# Editing a minibinder against a heavy metal-binding domain-containing protein

How can a small helical binder cover exposed hydrocarbon while satisfying the amides and charges around it? This site on a heavy metal-binding domain-containing protein from Enterobacteriaceae posed that problem, with leucine and isoleucine lying among asparagine, arginine and glutamate.

Target sequence: MGLFDHKTNITLSAHSNVFTSTPSQMRIIKNFGLVKATTSEISAKYHNEDDELLSILLSEASRMGANAIVNFHYTSGSYQRNGAAFVTSYLIAIGDAVLLEEI

Starting binder: SRDAILEEVFREAPISERKRRLAIPFIRFNPALLGRPGAEETLERFRRAVEEVGLDTSGFLAAYDRYVARLAAQ

A model of the two together, with the target as the first chain:
């Protein structure tokens, strides 16, 4: 059931082809489009929500046939409904799924 | 290690260097391909994307299967 078990080794391996821009010695030969993942809820017992979001992005990009993510970044936000006594916070992981090739 | 096995298997495979440079990052990028539902469809989408840029993908599936077998033998 809970197959999205995060593991440090898997996360470290996955970072090898996630970039915050496009490396100068590489080119995009196909752009599959945006991938995005958002935390569902704030947890007082947060344990690697950033790694979990990255894992989700990697899974989504991989399912498209991509071999890399470029323009990767995290963003966060919060909101409060009118009259609510609490603020809801969230984390978003975003990037472009691409087929990337060394020149 | 997993990375070393991946590189060895694809280095020995009868595929072009360009195909190796595309495929190794794809497999490394999705370390959970092994044993997950939808792995064949994911491989097919990657193969299709590579073909769209003018490369045939012969030998790719055999290399992937060899990699899986090598990991299972660890």
């Amino acid at each position: 059931m809970g197959l999205f078990d995060h593991k440090t080794n898997i996360t470290l391996s996955a970072h090898s082809n996630v970039f915050t821009s496009t490396p100068s010695q590489m080119r995009i030969i196909k752009n599959f489009g945006l991938v995005k993942a958002t935390t569902s809820e704030i947890s007082a017992k947060y344990h690697n929500e950033d790694d979990e979001l990255l894992s989700i992005l990697l899974s989504e990009a991989s399912r498209m046939g991509a071999n890399a993510i470029v323009n990767f970044h995290y963003t966060s936000g919060s909101y409060q409904r009118n009259g609510a006594a609490f603020v809801t916070s969230y984390l978003i992981a975003i990037g472009d799924a691409v087929l990337l090739e060394e020149i | 290690s997993r990375d070393a096995i991946l590189e060895e298997v694809f280095r020995e495979a009868p595929i072009s260097e360009r195909k190796r440079r595309l495929a190794i990052p794809f497999i490394r990028f999705n370390p959970a391909l092994l044993g997950r539902p939808g792995a064949e469809e994911t491989l097919e989408r990657f193969r299709r994307a590579v073909e769209e840029v003018g490369l045939d993908t012969s030998g790719f599936l055999a290399a992937y299967d060899r990699y899986v077998a090598r990991l299972a033998a660890q």

All structures and binding effects described here came from computation, not experiment. Each variant was made from the working design, the best binder so far, and compared with it.

## Variant 1: Thr42 to Ala

Changing Thr42 to Ala in binder helix 3 made the modelled interface deteriorate sharply. Threonine had only grazed target Ser62, Arg63 and Gly65, yet the variant could not be placed reliably. Such light contacts did not explain the loss, and the starting design was retained.

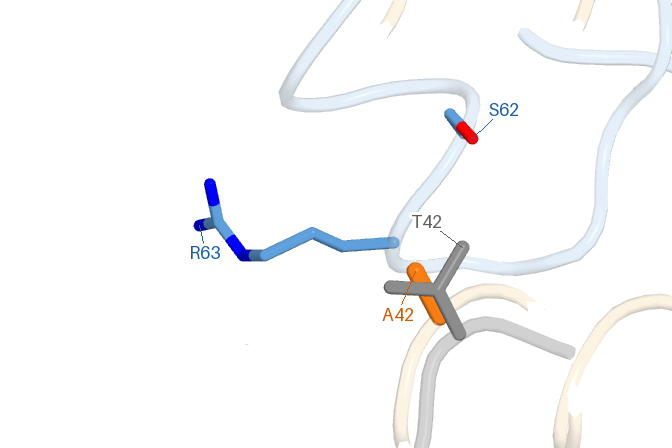
Thr42 to Ala near target Ser62 and Arg63, with the old side chain gray, the new one orange and target residues blue. Here and below, any dashes link polar atoms that lie close in one sampled model; a bond that most other predictions lack is treated as absent in the text.

## Variant 2: Pro25 to Tyr

With Pro25 to Tyr in helix 2, the modelled interaction got stronger, and the edit was kept. Proline had rested against target Asn67; tyrosine also reached Met26 and made a backbone hydrogen bond with Asn17. Broader coverage, or relief from a proline within a helix, may have outweighed the contacts lost by binder Leu22 and Phe26.

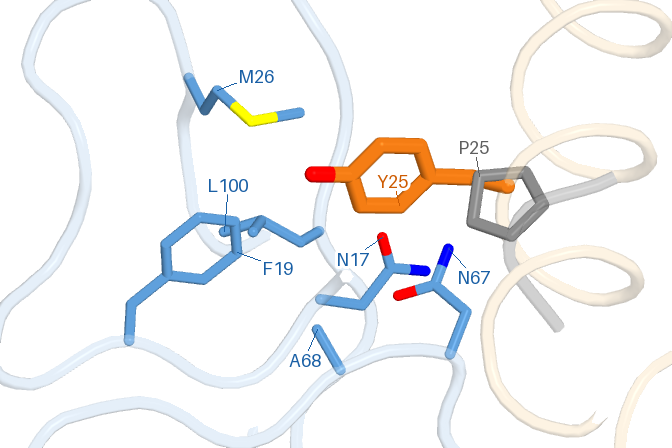
Pro25 to Tyr beside target Asn17, Met26 and Asn67.

## Variant 3: Val53 to Trp

Val53 to Trp in helix 3 was predicted to be severely damaging and was discarded. Valine had sat against target Ile29, where the much larger indole perhaps lacked room; no dependable binding arrangement emerged.

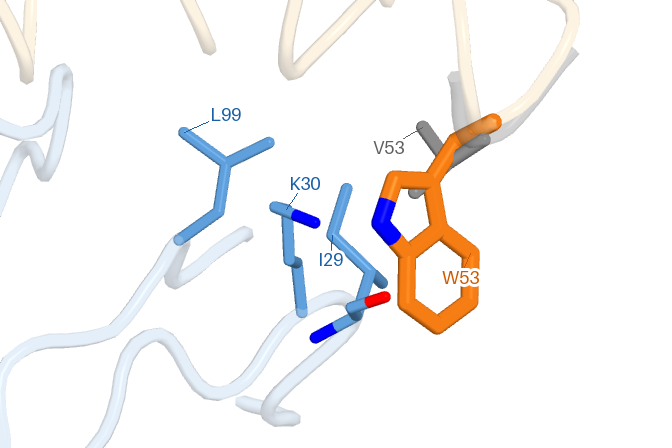
Val53 to Trp, overlaid on the earlier pose, near target Ile29, Lys30 and Leu99.

## Variant 4: Phe29 to Leu

Phe29 to Leu in helix 2 improved the modelled interface and joined the working design. Leucine kept the packing against target Leu58, Ala61, Ser62, Asn67 and Ala68, while giving up Asn17, Ala66 and Ile69. It may have fitted this partly polar patch more comfortably than a rigid ring.

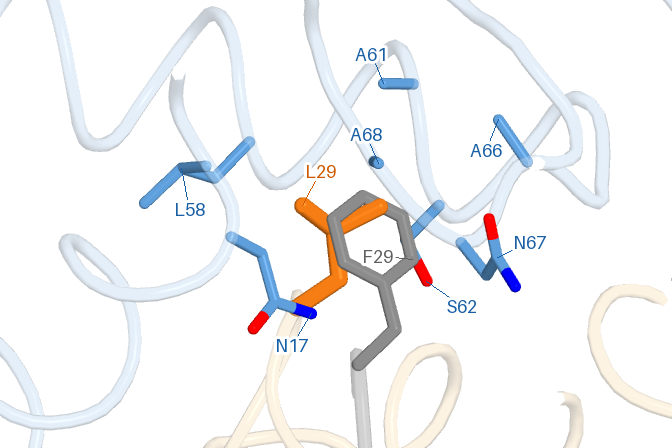
Phe29 to Leu among target Leu58, Ala61, Ser62 and Asn67.

## Variant 5: Arg21 to Lys, Pro31 to Phe, Phe46 to Leu, Glu52 to Asp

This combination was far inferior by the score and was dropped. Binder Arg21 and Glu52 had formed salt bridges with target Glu102 and Lys30, respectively, and Phe46 had covered target Gly65 and Leu99; Pro31 had no lasting contact. Shorter side chains might explain why the variant found no reliable placement, but no edit was isolated.

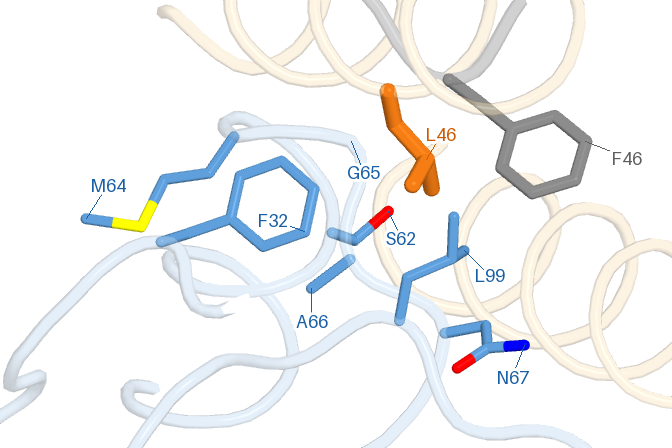
Phe46 to Leu, overlaid on the earlier pose, near target Gly65 and Leu99.

## Variant 6: Asp3 to Glu, Tyr25 to Arg, Leu29 to Ala, Pro31 to His

The modelled interaction got weaker with these edits, so none was kept. Binder Arg25 replaced a hydrogen bond to target Glu102 with a salt bridge, but Ala29 reached only target Asn17 and Asn67. Lost packing around target Leu58 may have outweighed the new charge pair. Binder positions 3 and 31 made no persistent contact.

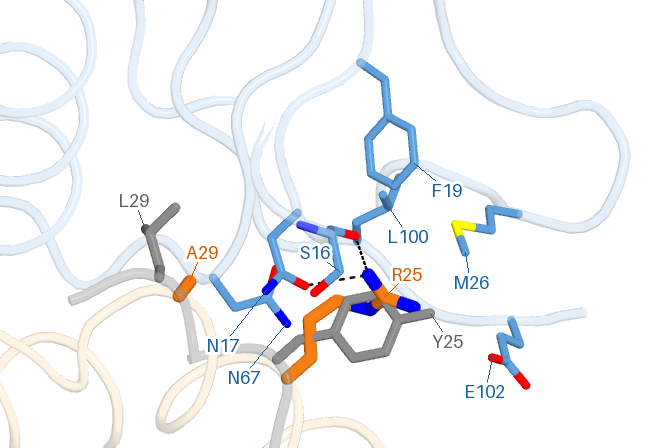
Tyr25 to Arg and Leu29 to Ala near target Asn17, Asn67 and Glu102.

## Variant 7: Thr42 to Ala

Repeated on a binder carrying Tyr25 and Leu29, Thr42 to Ala was predicted to be advantageous and was adopted. Alanine settled against target Arg63, which threonine had only brushed. The intervening edits may have shifted how helix 3 approached the target, a reminder that an edit's effect depends on its background.

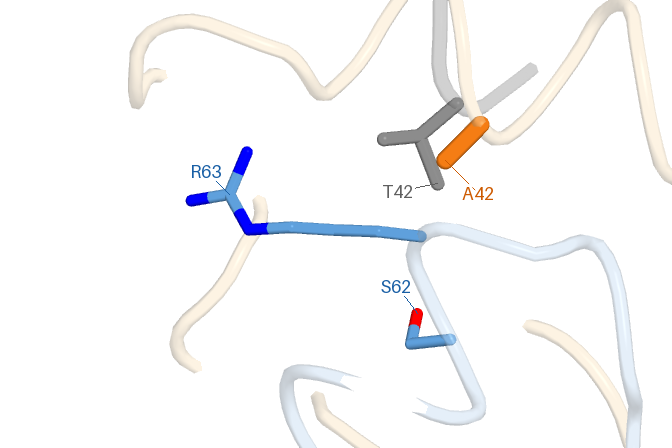
Thr42 to Ala beside target Ser62 and Arg63.

## Variant 8: Glu12 to Ser

Glu12 to Ser left the modelled interface essentially unchanged. Neither side chain engaged the target from helix 1, and glutamate stayed.

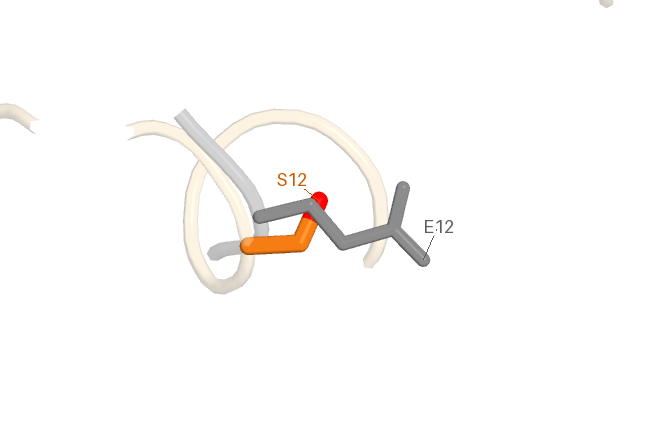
Glu12 to Ser, with no target residue close enough to draw.

## Variant 9: Val53 to Ile

Val53 to Ile was predicted to be tolerated, without gain, and was not kept. Isoleucine preserved the packing against target Ile29, although binder Leu22 lost touch with target Leu99. There appeared to be room for a little extra bulk.

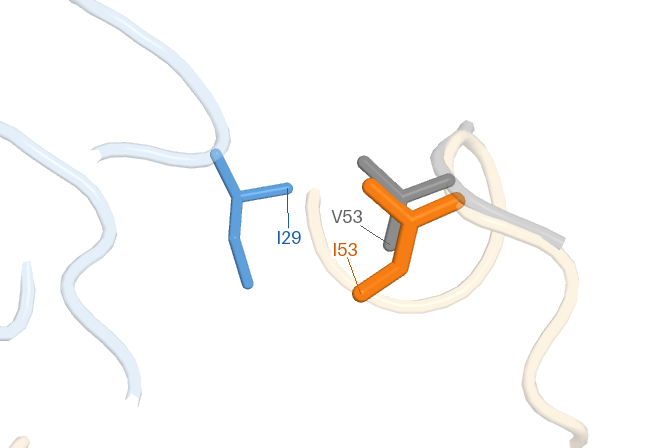
Val53 to Ile beside target Ile29.

## Variant 10: Arg66 to Glu

By the score, Arg66 to Glu was about level with the working design. This helix 4 position held no steady target contact with either charge, and arginine remained.

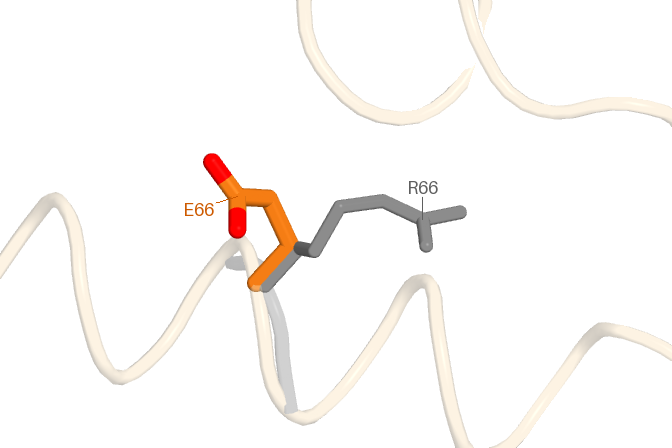
Arg66 to Glu, with no target residue within drawing range.

## Variant 11: Phe26 to Leu, Leu29 to Val, Val50 to Met, Glu52 to Gly

The modelled interface deteriorated greatly under these edits, which were rejected. They altered the binder's packing partners for target Gly65, the Leu58 patch and Leu99, and removed the carboxylate paired with target Lys30. No trustworthy complex remained to show which change mattered most.

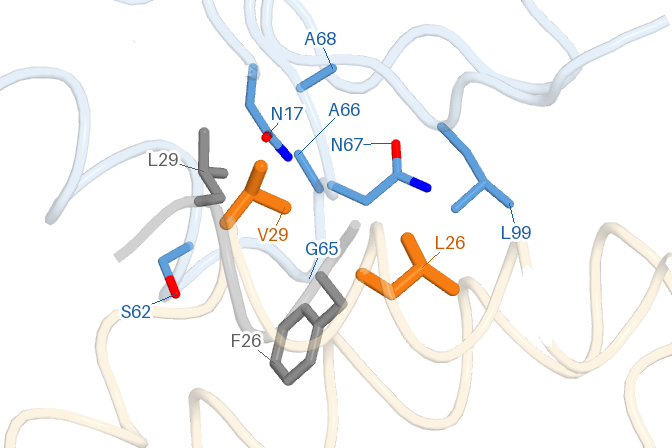
Leu29 to Val and Phe26 to Leu, overlaid on the earlier pose, near target Gly65 and Asn67.

## Variant 12: Val50 to Thr

Val50 to Thr in helix 3 weakened the modelled interaction, so valine stayed. Both similarly shaped residues lay against target Leu99, suggesting a cost for placing a hydroxyl beside hydrocarbon.

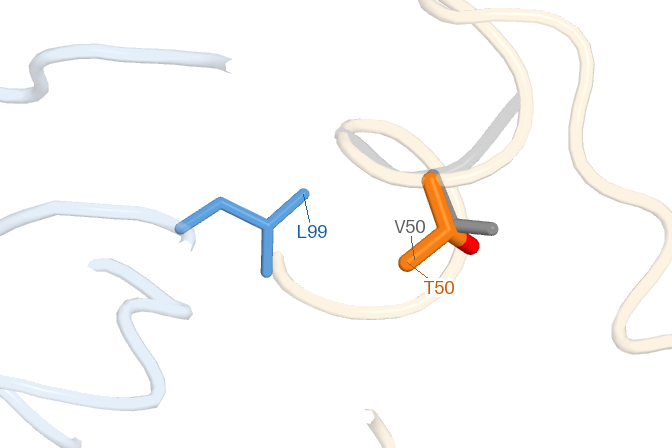
Val50 to Thr beside target Leu99.

## Variant 13: Leu22 to Glu, Tyr25 to Phe, Leu33 to Ser, Arg45 to Val

Together these edits were predicted to be highly damaging and were set aside. Binder Leu22 had lain against target Leu99 and Glu101, probably poor neighbours for a carboxylate. Binder Tyr25 and Arg45 had hydrogen-bonded to target Glu102 and the Arg63 backbone, respectively, while Leu33 only skimmed the surface. The variant's placement was uncertain, and any of the edits could have contributed.

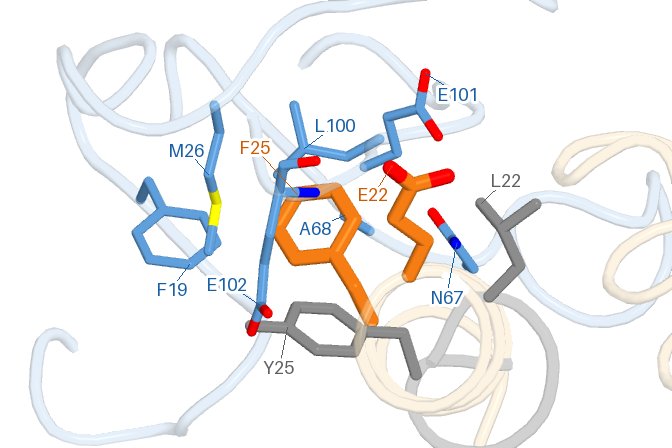
Tyr25 to Phe and Leu22 to Glu, overlaid on the earlier pose, near target Glu101 and Glu102.

## Variant 14: Phe26 to Tyr

Phe26 to Tyr in helix 2 was predicted to be neutral and was not adopted. Tyrosine extended the packing from target Gly65 to Ser62, Ala66 and Asn67, and hydrogen-bonded to the Ser62 backbone. The cost of stripping water from its hydroxyl may have cancelled those gains.

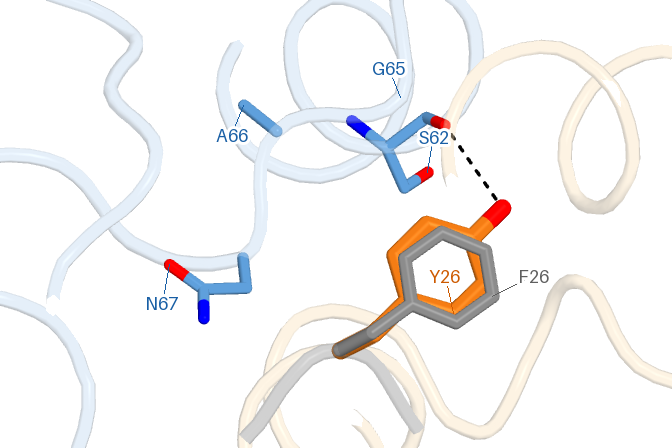
Phe26 to Tyr near target Ser62, Gly65, Ala66 and Asn67.

## Variant 15: Leu29 to Val

Alone, Leu29 to Val made the modelled interaction much weaker, and leucine stayed. Packing against target Leu58, Ala61, Asn67 and Ala68 gave way to an uncertain placement. Valine's branching near the helical backbone may have mattered alongside its shorter reach, since the earlier alanine-containing variant still docked.

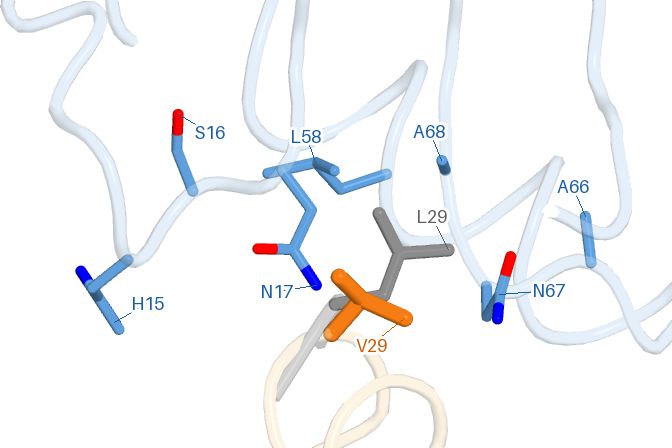
Leu29 to Val near target Asn17, Leu58 and Asn67.

## Variant 16: Lys19 to Glu, Tyr25 to Arg, Leu43 to Ile, Val50 to Thr

This set was superior by the score, and all of it was carried forward. Binder Arg25 traded packing on target Met26 for Leu100, hydrogen-bonded to Asn17 and formed a salt bridge with Glu102. Binder positions 19 and 43 made no lasting contact, while Thr50, unfavorable alone, still met target Leu99. The charge pair plausibly helped now that binder Leu29 was intact, but its contribution was not isolated.

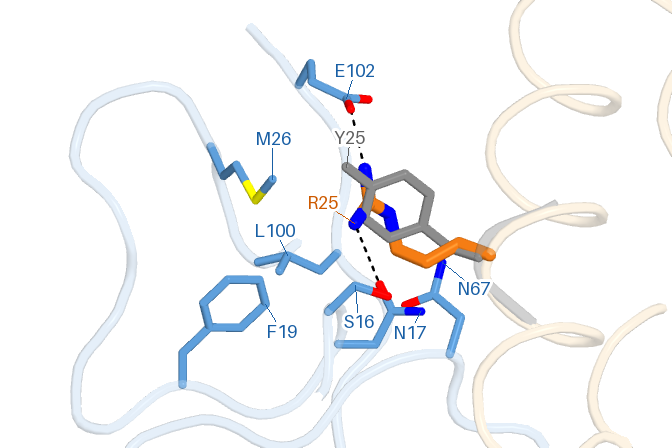
Tyr25 to Arg near target Asn17, Leu100 and Glu102.

## Variant 17: Arg18 to Tyr, Arg25 to Leu, Leu33 to Ser, Gly38 to Gln

These edits left the modelled interaction far weaker and were discarded. Replacing the arginines removed salt bridges to target Glu101 and Glu102, although binder Tyr18 hydrogen-bonded to the former. Binder loop positions 33 and 38 lost contact with target Arg63, and binder Leu22 also shed contacts. Lost charge pairing was a likely contributor among several.

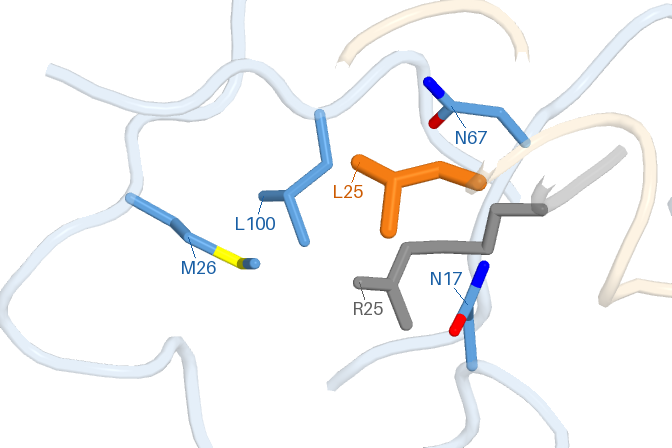
Arg25 to Leu, with the old binder overlaid on the new pose, near target Asn17 and Asn67.

## Variant 18: Glu52 to Gln

Glu52 to Gln in helix 3 was predicted to be tolerated but brought no advantage, so glutamate stayed. A hydrogen bond replaced the salt bridge to target Lys30, suggesting that a neutral polar partner sufficed.

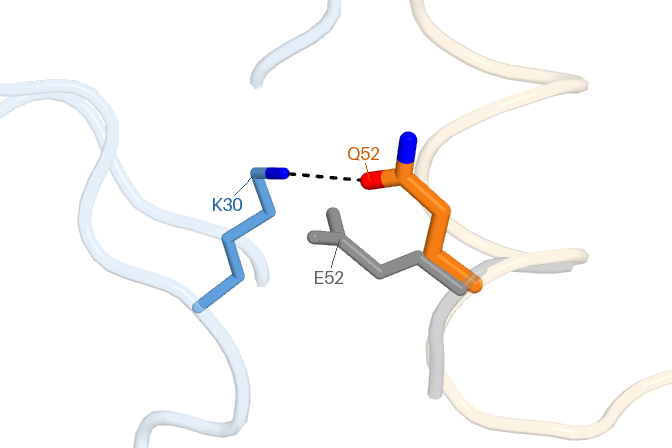
Glu52 to Gln beside target Lys30.

## The final design and what the target favored

Variant 16 was the best overall, far superior to the start by the score, with a confidently predicted interface. Its net edits were Lys19 to Glu, Pro25 to Arg, Phe29 to Leu, Thr42 to Ala, Leu43 to Ile and Val50 to Thr.

Final binder: SRDAILEEVFREAPISERERRLAIRFIRLNPALLGRPGAEEAIERFRRATEEVGLDTSGFLAAYDRYVARLAAQ

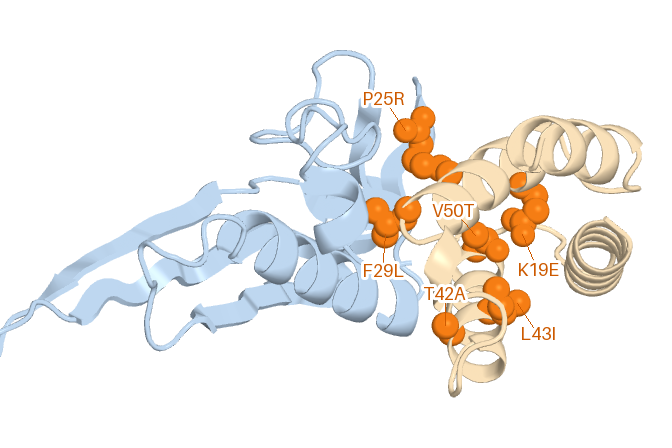
The final complex, with the target pale blue, the binder pale orange and side chains differing from the start as orange spheres.

The predictions favored a nonpolar centre on binder helices 2 and 3: leucine at 29 against the target's Leu58 patch, Leu22 and Phe46 against target Leu99, and an aromatic ring at 26 over target Gly65. Valine was preferred to threonine at binder position 50 in isolation, and alanine suited 42 only after helix 2 had changed.

Around that centre, they favored binder arginines at 18 and 25 facing target Glu101 and Glu102, on evidence from combined edits, and glutamate or glutamine at 52 facing target Lys30. They argued against valine at 29, tryptophan at 53, and combinations that shortened the central side chains or removed those arginines.